# An antibody Fv interface with a Katanobacteria ATP synthase subunit

## The starting interface

The starting design is an antibody Fv set against the strands and N-terminal loop of its target, an ATP synthase F1 complex delta/epsilon subunit N-terminal domain-containing protein from Katanobacteria. All structures and binding outcomes are computed, and none is measured.

Target: MLNTIPKDIKLFLNMQSQDRVFHKGGVETVTGLNDKGEFDILPQHANFISLVRNYIIIDKGLKTEKKFAIAKGILRTTKNRVDIFLD

Starting design: VH: QVQLVQSGAEVKKPGASVKVSCKASGYTDKFDLTHWVRQAPGQGLEWMGYILVAVGFTKYHQNFKDRVTMTRDTSISTAYMELSRLRSDDTAVYYCARDQEDSTHPDLFAYWGQGTTVTVSS VL: DIVMSQSPSSLSASVGDRVTITCKSSQSLSFPGYDASFLAWYQQKPGKSPKLLIYWHYTRASGVPDRFSGSGSGTDFTLTISSLQPEDFATYYCQQDYNGITFGQGTKLEIK

Structure prediction before any mutation:
Amino acid sequence: MLNTIPKDIKLFLNMQSQDRVFHKGGVETVTGLNDKGEFDILPQHANFISLVRNYIIIDKGLKTEKKFAIAKGILRTTKNRVDIFLD
Amino acid sequence: QVQLVQSGAEVKKPGASVKVSCKASGYTDKFDLTHWVRQAPGQGLEWMGYILVAVGFTKYHQNFKDRVTMTRDTSISTAYMELSRLRSDDTAVYYCARDQEDSTHPDLFAYWGQGTTVTVSS
Amino acid sequence: DIVMSQSPSSLSASVGDRVTITCKSSQSLSFPGYDASFLAWYQQKPGKSPKLLIYWHYTRASGVPDRFSGSGSGTDFTLTISSLQPEDFATYYCQQDYNGITFGQGTKLEIK
Repeated sequence: MLNTIPKDIKLFLNMQSQDRVFHKGGVETVTGLNDKGEFDILPQHANFISLVRNYIIIDKGLKTEKKFAIAKGILRTTKNRVDIFLD
Repeated sequence: QVQLVQSGAEVKKPGASVKVSCKASGYTDKFDLTHWVRQAPGQGLEWMGYILVAVGFTKYHQNFKDRVTMTRDTSISTAYMELSRLRSDDTAVYYCARDQEDSTHPDLFAYWGQGTTVTVSS
Repeated sequence: DIVMSQSPSSLSASVGDRVTITCKSSQSLSFPGYDASFLAWYQQKPGKSPKLLIYWHYTRASGVPDRFSGSGSGTDFTLTISSLQPEDFATYYCQQDYNGITFGQGTKLEIK
């Protein structure tokens, strides 16, 4: 069943490179890897920017899980939005 | 809310460069994207690219990638767009624009600068 | 680029008229899992910066009168002004932001 209003989205992910969109839509969680290790992004977290490398996981541990192999990129967050800019 | 104030009009000769500034007031998160959009006289809107102000990451439209450079100075909340090797068809109004601070929509232009007229004539 | 095609290029109308403007994209702008699309509408008056009217193809931006409405899905979108006011005579642009950003060529709405 389709949701009727995008404002119901708990967390929005925009993951793209210069010429390709990898994901653009609602997710439950985003998992990335930086020099300090693996980290999870949940709805309404604090704003920050991080380097990411090797992989991004959407909805880790859920039926909707997707894993993306990446080289490296920049992840930025707001309260309910994640942007990942891949090299 | 954010107000975007751009530098004044410029008159340039073909082959020159122009650098347009866009100062944000009413400060928002430095993680915001600043977009540049131009409009030639009597024509539509043309997206040129963006800069992620906090770190200087850029994405340029293919039509401009060889001639455009977008930069910023975070200490004065200012983004810059420089277009080189100008030709007469670069005559346009150049706008900076930003997404609204709390939007889940990634690339809405809720805030626009007043525009900077660049005239390229021989 | 995703090509955005608007129709008509211009039209004349009178205060109180209902008008429709269409926008077609070269590929789907659908937001997976939602009844929404990566499509926005802007209004621009001569000598002024564009003003955001509609996003998610149907959601009015803050302060936009309810006579403006958006509809459509997939690749076909419509902006409707239900009862034109004098301040509505302007040029209207659609915009996609699914992959990069492109605008339609514009629709100039003139007083008859």

Numbering is sequential along each chain. Heavy-chain CDR-H1 and CDR-H2 cover target Ile49, Ile74 and Phe85, while CDR-H3 meets target Arg81. The light-chain loops lie against target Pro6, Ile9, Phe12, Val21 and Lys24. Each variant is built on and compared with the incumbent, the best design so far.

## The strands and flanking loops

The first variant changes heavy-chain Asp32, which grazes target Arg76, to Tyr. With this substitution applied, predicted binding is roughly maintained, and the starting design stays. The tyrosine is equally marginal to Arg76, suggesting that its ring finds little to cover.

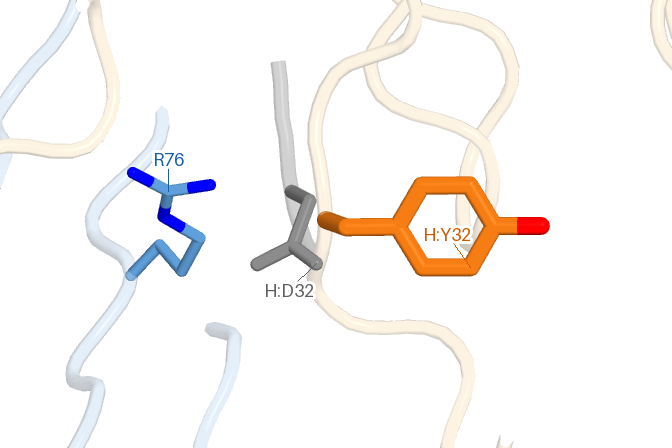
Heavy-chain Asp32 to Tyr beside target Arg76, with the old side chain gray, the new one orange and the target blue. Dashes in these pictures mark polar contacts in a single prediction; a bond that most other predictions lack is treated as absent in the text.

Heavy-chain Leu33 to Glu is paired with light-chain Tyr98 to Trp. The leucine skims target Arg76 and Phe85; the tyrosine rests on target Val21 and Lys24, with a backbone hydrogen bond to the latter. Against the incumbent, this variant loses on predicted affinity. No reliable pose emerges, and either charge near a phenyl ring or extra bulk could be responsible.

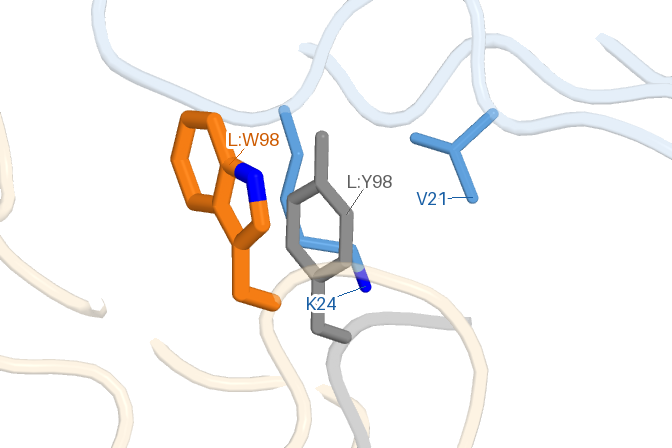
Light-chain Tyr98 to Trp, with target Val21 and Lys24.

Heavy-chain Tyr50 to Asp accompanies light-chain Phe31 to Gly and Gly33 to Ala. The tyrosine contacts target Phe85, the phenylalanine covers target Pro6, Ile9, Phe12 and Gly25, and the glycine pairs backbones with target Asn3. Upon substitution, the complex is predicted to form far less readily. Its geometry is uncertain, although lost aromatic packing is a plausible cause.

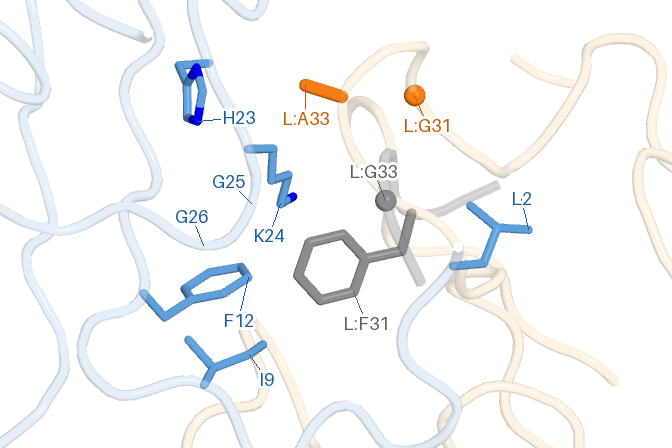
Light-chain Phe31 to Gly and Gly33 to Ala, overlaid on the earlier pose near target Ile9, Phe12 and Gly25.

The next variant combines heavy-chain Ser103 to Pro with light-chain Phe31 to Ala and Tyr58 to Ser. The original residues respectively make a backbone hydrogen bond to target Arg81, cover the target Phe12 patch and hydrogen-bond to the target Thr4 backbone. When these enter the binder, predicted affinity falls sharply. The pose is unresolved; proline's backbone constraint or the smaller side chains may contribute.

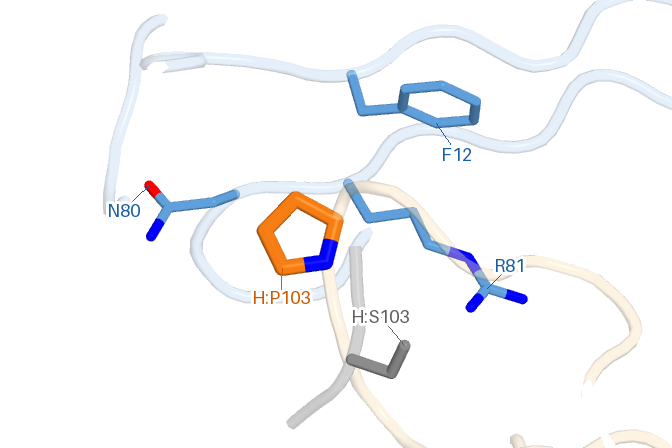
Heavy-chain Ser103 to Pro, overlaid on the earlier pose with target Phe12, Asn80 and Arg81.

Heavy-chain Leu52 to Ile and Ser103 to Ala join light-chain Tyr98 to Asn. The leucine contacts target Arg76 and Phe85, the serine target Arg81, and the tyrosine target Val21 and Lys24. With these applied, predicted binding is greatly reduced, and no dependable pose remains. Both variants replacing light-chain Tyr98 fare poorly, hinting that its ring fits well, but neither isolates it.

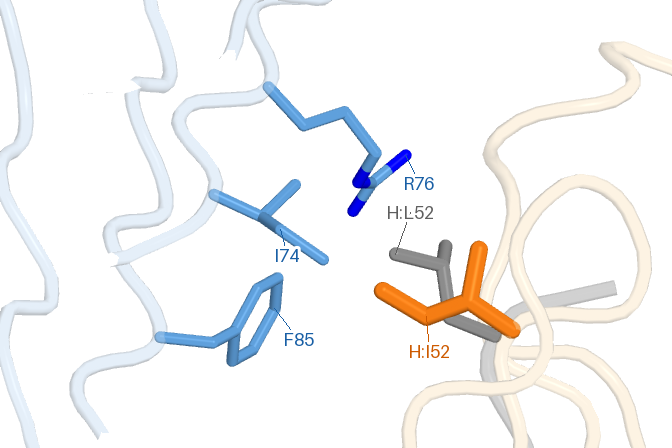
Heavy-chain Leu52 to Ile, with target Ile74, Arg76 and Phe85.

Heavy-chain Phe31 to Asp is combined with light-chain Phe38 to Asn. The former lies on target Asn47, Phe48 and Ile49, with a backbone hydrogen bond to Arg76; the latter meets target Phe12 and Lys24. Against the incumbent, the pair loses heavily on predicted affinity. The binder cannot be placed confidently, perhaps because small polar groups replace nonpolar packing.

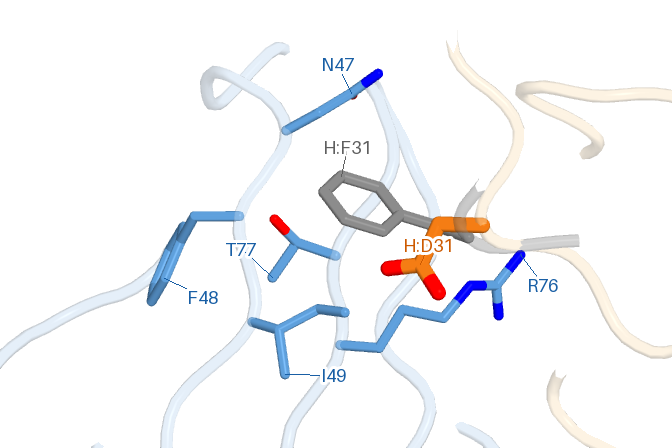
Heavy-chain Phe31 to Asp, with target Asn47, Phe48, Ile49 and Arg76.

Heavy-chain Val55, which contacts target Ile49, changes to Leu. Upon this substitution, the complex is predicted to form less readily. Leucine still reaches Ile49, but heavy-chain Leu52 leaves target Phe85 and heavy-chain Lys59 loses its hydrogen bond to target Gln16. The longer side chain probably displaces the loop.

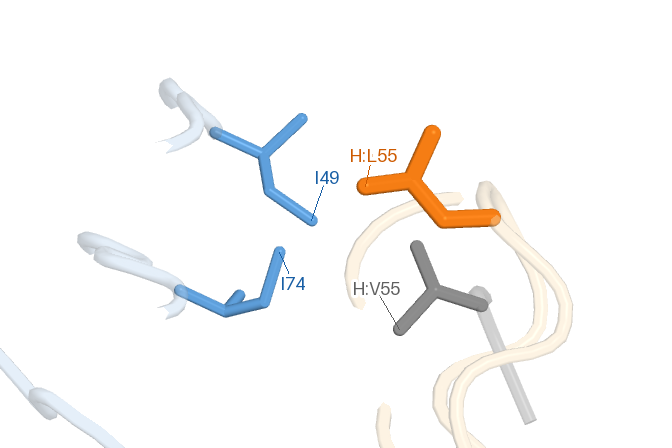
Heavy-chain Val55 to Leu, with target Ile49 and Ile74.

## The N-terminal loop and its neighbours

Light-chain Gly33 to Leu and Asp97 to Glu alter residues that make backbone hydrogen bonds to target Asn3 and Lys24, respectively. When both are introduced, predicted affinity falls. Glutamate keeps its bond, whereas leucine only brushes target Gly26. The lost backbone pairing may matter, though the substitutions are not separated.

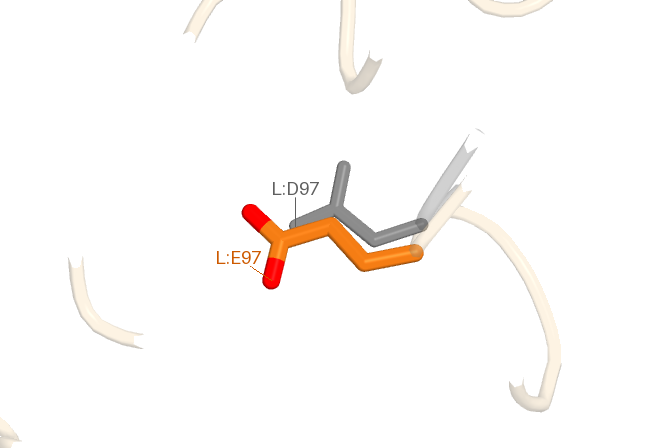
Light-chain Asp97 to Glu, with no target residue near enough to draw.

Light-chain Tyr34 to Gly replaces a ring lying against target Asn3, Ile5, Pro6 and Ile9. With this applied, predicted binding is greatly reduced, leaving no trustworthy pose. This single substitution suggests that the broad ring anchors the hydrophobic side of the target's N-terminal loop.

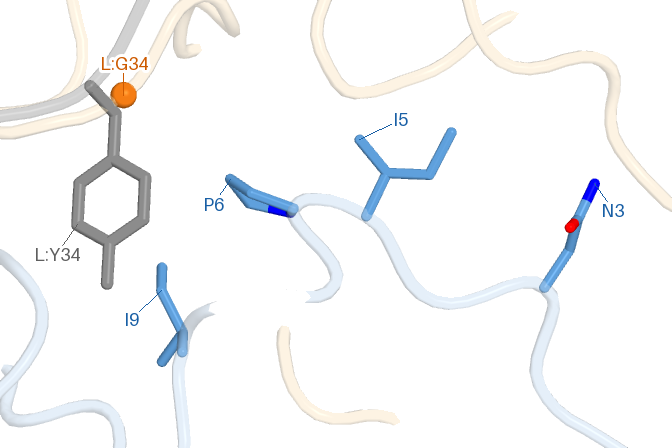
Light-chain Tyr34 to Gly, with target Asn3, Ile5, Pro6 and Ile9.

Heavy-chain Phe31 to Asp, at the target Ile49 patch, returns alongside heavy-chain Thr104 to Tyr, where threonine grazes target Phe12 and Arg81. Against the incumbent, this variant roughly ties on predicted affinity and is not retained. Aspartate makes no stable contact, but tyrosine covers target Ile9 and Phe12, and heavy-chain Asp32 gains a salt bridge to target Arg76. These gains may offset the missing ring.

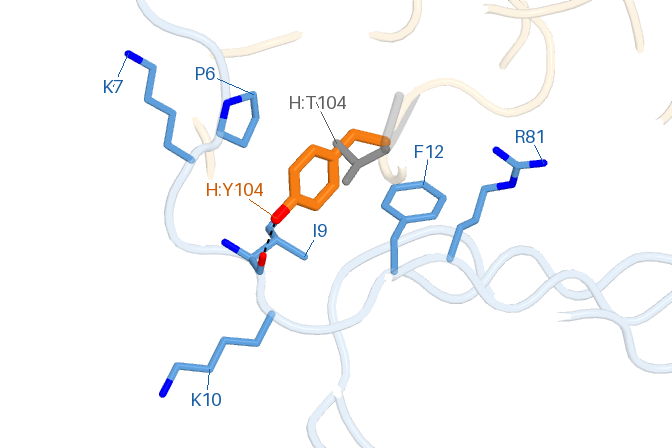
Heavy-chain Thr104 to Tyr, with target Ile9, Phe12 and Arg81.

## The turn around target Gln18

Heavy-chain Thr58, which makes a backbone hydrogen bond to target Gln18, changes to Asn. Upon substitution, the complex is predicted to form about as readily, so the starting design remains. The asparagine and heavy-chain Lys59 disengage, while new packing elsewhere, including heavy-chain Leu33 against target Arg76, may compensate.

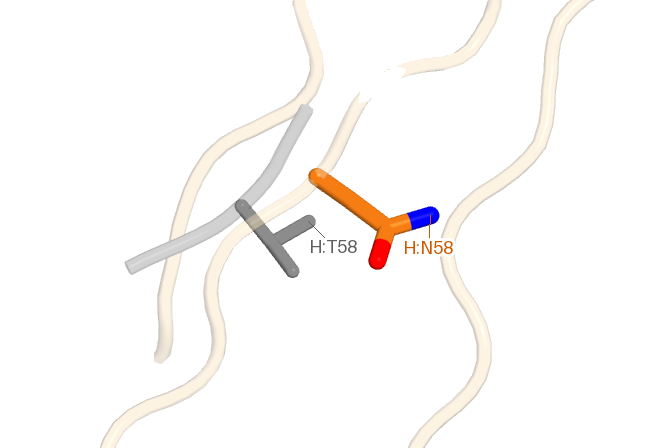
Heavy-chain Thr58 to Asn, with no target residue within drawing distance.

Light-chain Phe31 to Val is paired with light-chain Asn99 to Phe. The old phenylalanine covers the target Ile9 and Phe12 patch, while asparagine touches only target Val21. When both enter the binder, predicted affinity rises, and this variant becomes the incumbent. Valine has no persistent contact, but the new ring spans target Gln16, Asp19, Arg20 and Val21, and light-chain Trp56 gains target Phe12. Broader coverage of the turn plausibly helps, although neither substitution is tested alone.

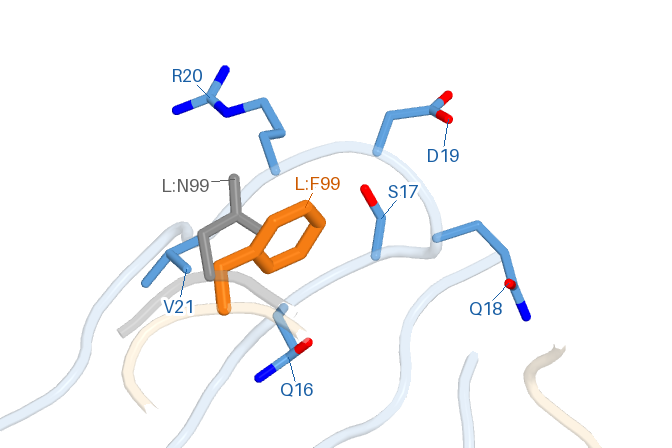
Light-chain Asn99 to Phe, with target Gln16 through Val21.

Heavy-chain Lys59 to Trp replaces a residue that hydrogen-bonds to target Gln16 and leans on Gln18. With this applied, predicted binding is enhanced, and the substitution is carried forward. Tryptophan lies against both glutamines, suggesting that their flat amides and methylene groups suit a rigid ring better than a flexible, charged chain.

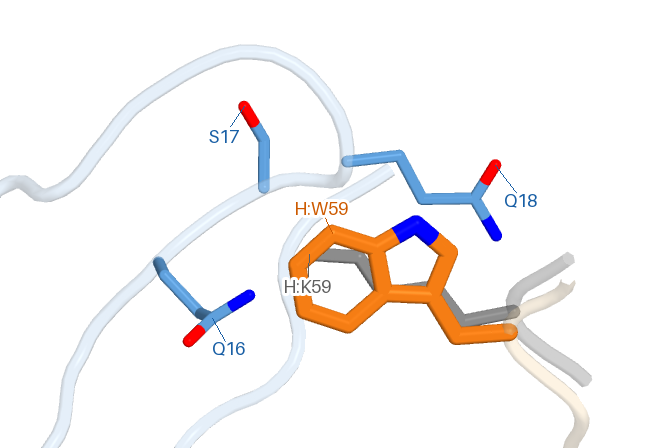
Heavy-chain Lys59 to Trp, with target Gln16, Ser17 and Gln18.

## The surfaces around target Phe12 and Arg76

Light-chain Trp56, now resting on target Pro6 and Phe12, changes to Leu. Against the incumbent, the variant loses on predicted affinity. Leucine reaches only target Ile5, and light-chain Asp97 loses its bond to target Lys24. The smaller side chain probably cannot span the same hydrophobic patch.

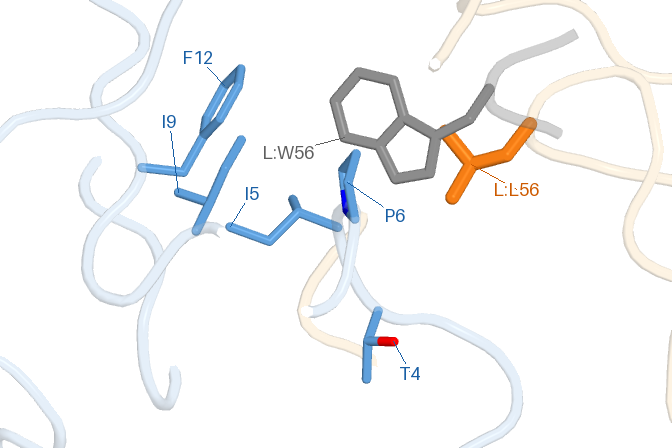
Light-chain Trp56 to Leu, with target Ile5, Pro6 and Phe12.

Heavy-chain Phe31 to Asp and Thr104 to Tyr are now combined with light-chain Gly33 to Asn. In the incumbent, these positions respectively cover the target Ile49 patch, contact target Ile9 and graze target Thr4. Upon substitution, the complex is predicted to form about as readily, leaving the incumbent in place. Neither aspartate nor asparagine holds a contact. Tyrosine meets target Ile9 and Phe12 and hydrogen-bonds to Asn80, again suggesting a trade between patches.

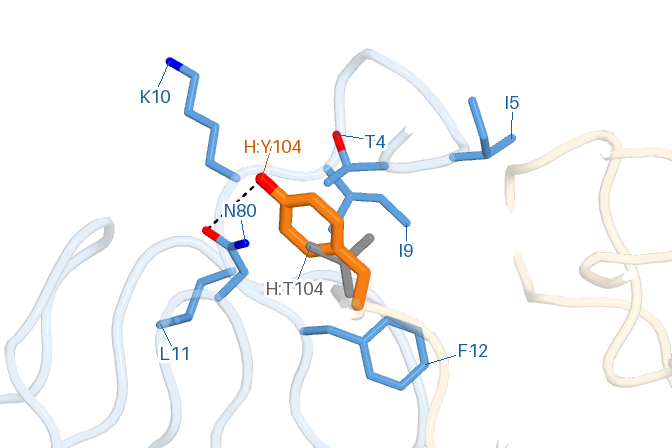
Heavy-chain Thr104 to Tyr, with target Ile9, Phe12 and Asn80.

Another variant changes heavy-chain Asp29 to Phe, Asp32 to Tyr and Thr104 to Asp. These currently provide a hydrogen bond to target Asn47, a salt bridge to target Arg76 and packing against target Ile9, respectively. When they are introduced, predicted affinity rises, and all are kept. Neither ring engages appreciably, but the new aspartate contacts target Lys79 and hydrogen-bonds to Asn80, while heavy-chain Asp99 takes over the Arg76 bridge. Acidic groups may be better placed along this basic surface, though no single substitution can be credited.

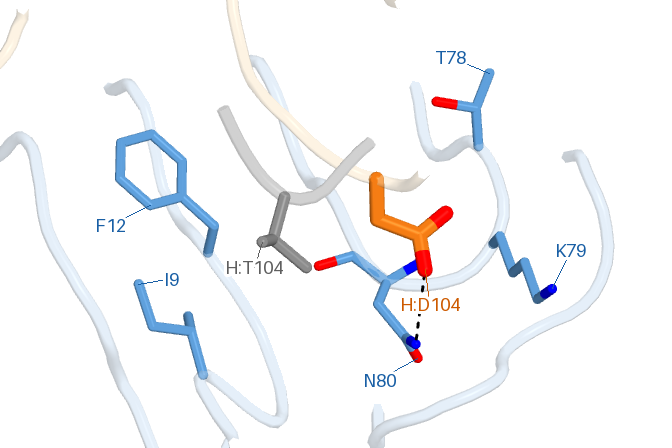
Heavy-chain Thr104 to Asp, with target Thr78, Lys79 and Asn80.

Heavy-chain Phe31 to Leu alters the residue covering target Asn47 and Ile49, with its backbone bond to Arg76. With this applied, predicted binding is roughly maintained, and phenylalanine stays. Leucine preserves those contacts and adds target Thr78, so aromaticity appears unnecessary here.

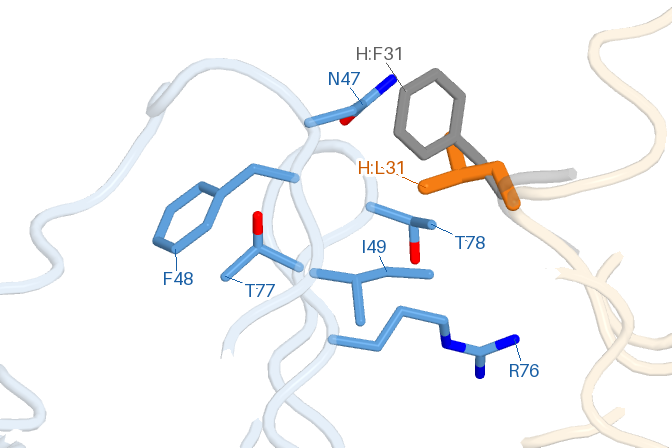
Heavy-chain Phe31 to Leu, with target Asn47, Ile49, Arg76 and Thr78.

Heavy-chain Phe31 to Leu, at that same patch, is also combined with heavy-chain His105 to Phe and light-chain Asp97 to Gln. Histidine skims target Arg81, and aspartate makes a backbone bond to target Lys24. Against the incumbent, this variant loses on predicted affinity. Leucine and glutamine preserve the earlier contacts, while phenylalanine adds target Ile9, Phe12 and Asn80 and a backbone bond to Arg81. The contacts do not explain the loss.

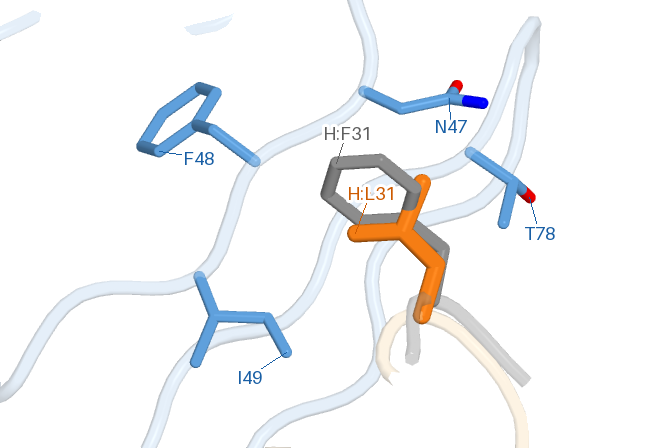
Heavy-chain Phe31 to Leu, with target Asn47, Phe48, Ile49 and Thr78.

## The whole interface

The best design carries heavy-chain Asp29 to Phe, Asp32 to Tyr, Lys59 to Trp and Thr104 to Asp, with light-chain Phe31 to Val and Asn99 to Phe. Its interface is confidently modelled, and its predicted binding is far better than that of the starting design.

Final design: VH: QVQLVQSGAEVKKPGASVKVSCKASGYTFKFYLTHWVRQAPGQGLEWMGYILVAVGFTWYHQNFKDRVTMTRDTSISTAYMELSRLRSDDTAVYYCARDQEDSDHPDLFAYWGQGTTVTVSS VL: DIVMSQSPSSLSASVGDRVTITCKSSQSLSVPGYDASFLAWYQQKPGKSPKLLIYWHYTRASGVPDRFSGSGSGTDFTLTISSLQPEDFATYYCQQDYFGITFGQGTKLEIK

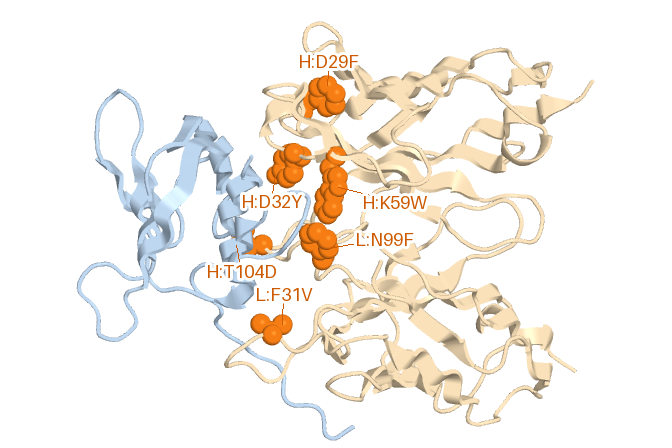
The final complex, with the target pale blue, the binder pale orange and side chains differing from the start as orange spheres.

The predictions favor large aromatics at light-chain 34 and 56, over the target Ile9 and Phe12 patch, and at heavy-chain 59, against target Gln18. Combined substitutions more tentatively support light-chain Phe38, Tyr98 and Phe99 around target Phe12, Lys24 and Val21. Heavy-chain Leu33, Tyr50, Leu52 and Phe57 supply nonpolar cover for target Phe85, while heavy-chain 31 accepts either Phe or Leu.

The basic surface appears to prefer acidic partners: heavy-chain Asp99 for target Arg76, heavy-chain Asp104 beside target Lys79 and Asn80, and heavy-chain Asp107 for target Lys24 and Arg81.

The predictions disfavor shrinking light-chain Tyr34 or Trp56, lengthening heavy-chain Val55 to Leu, and stripping several contacting rings at once. Replacing light-chain Asp97 also warrants caution, although it is never tested alone, and additional contacts do not by themselves ensure better predicted binding.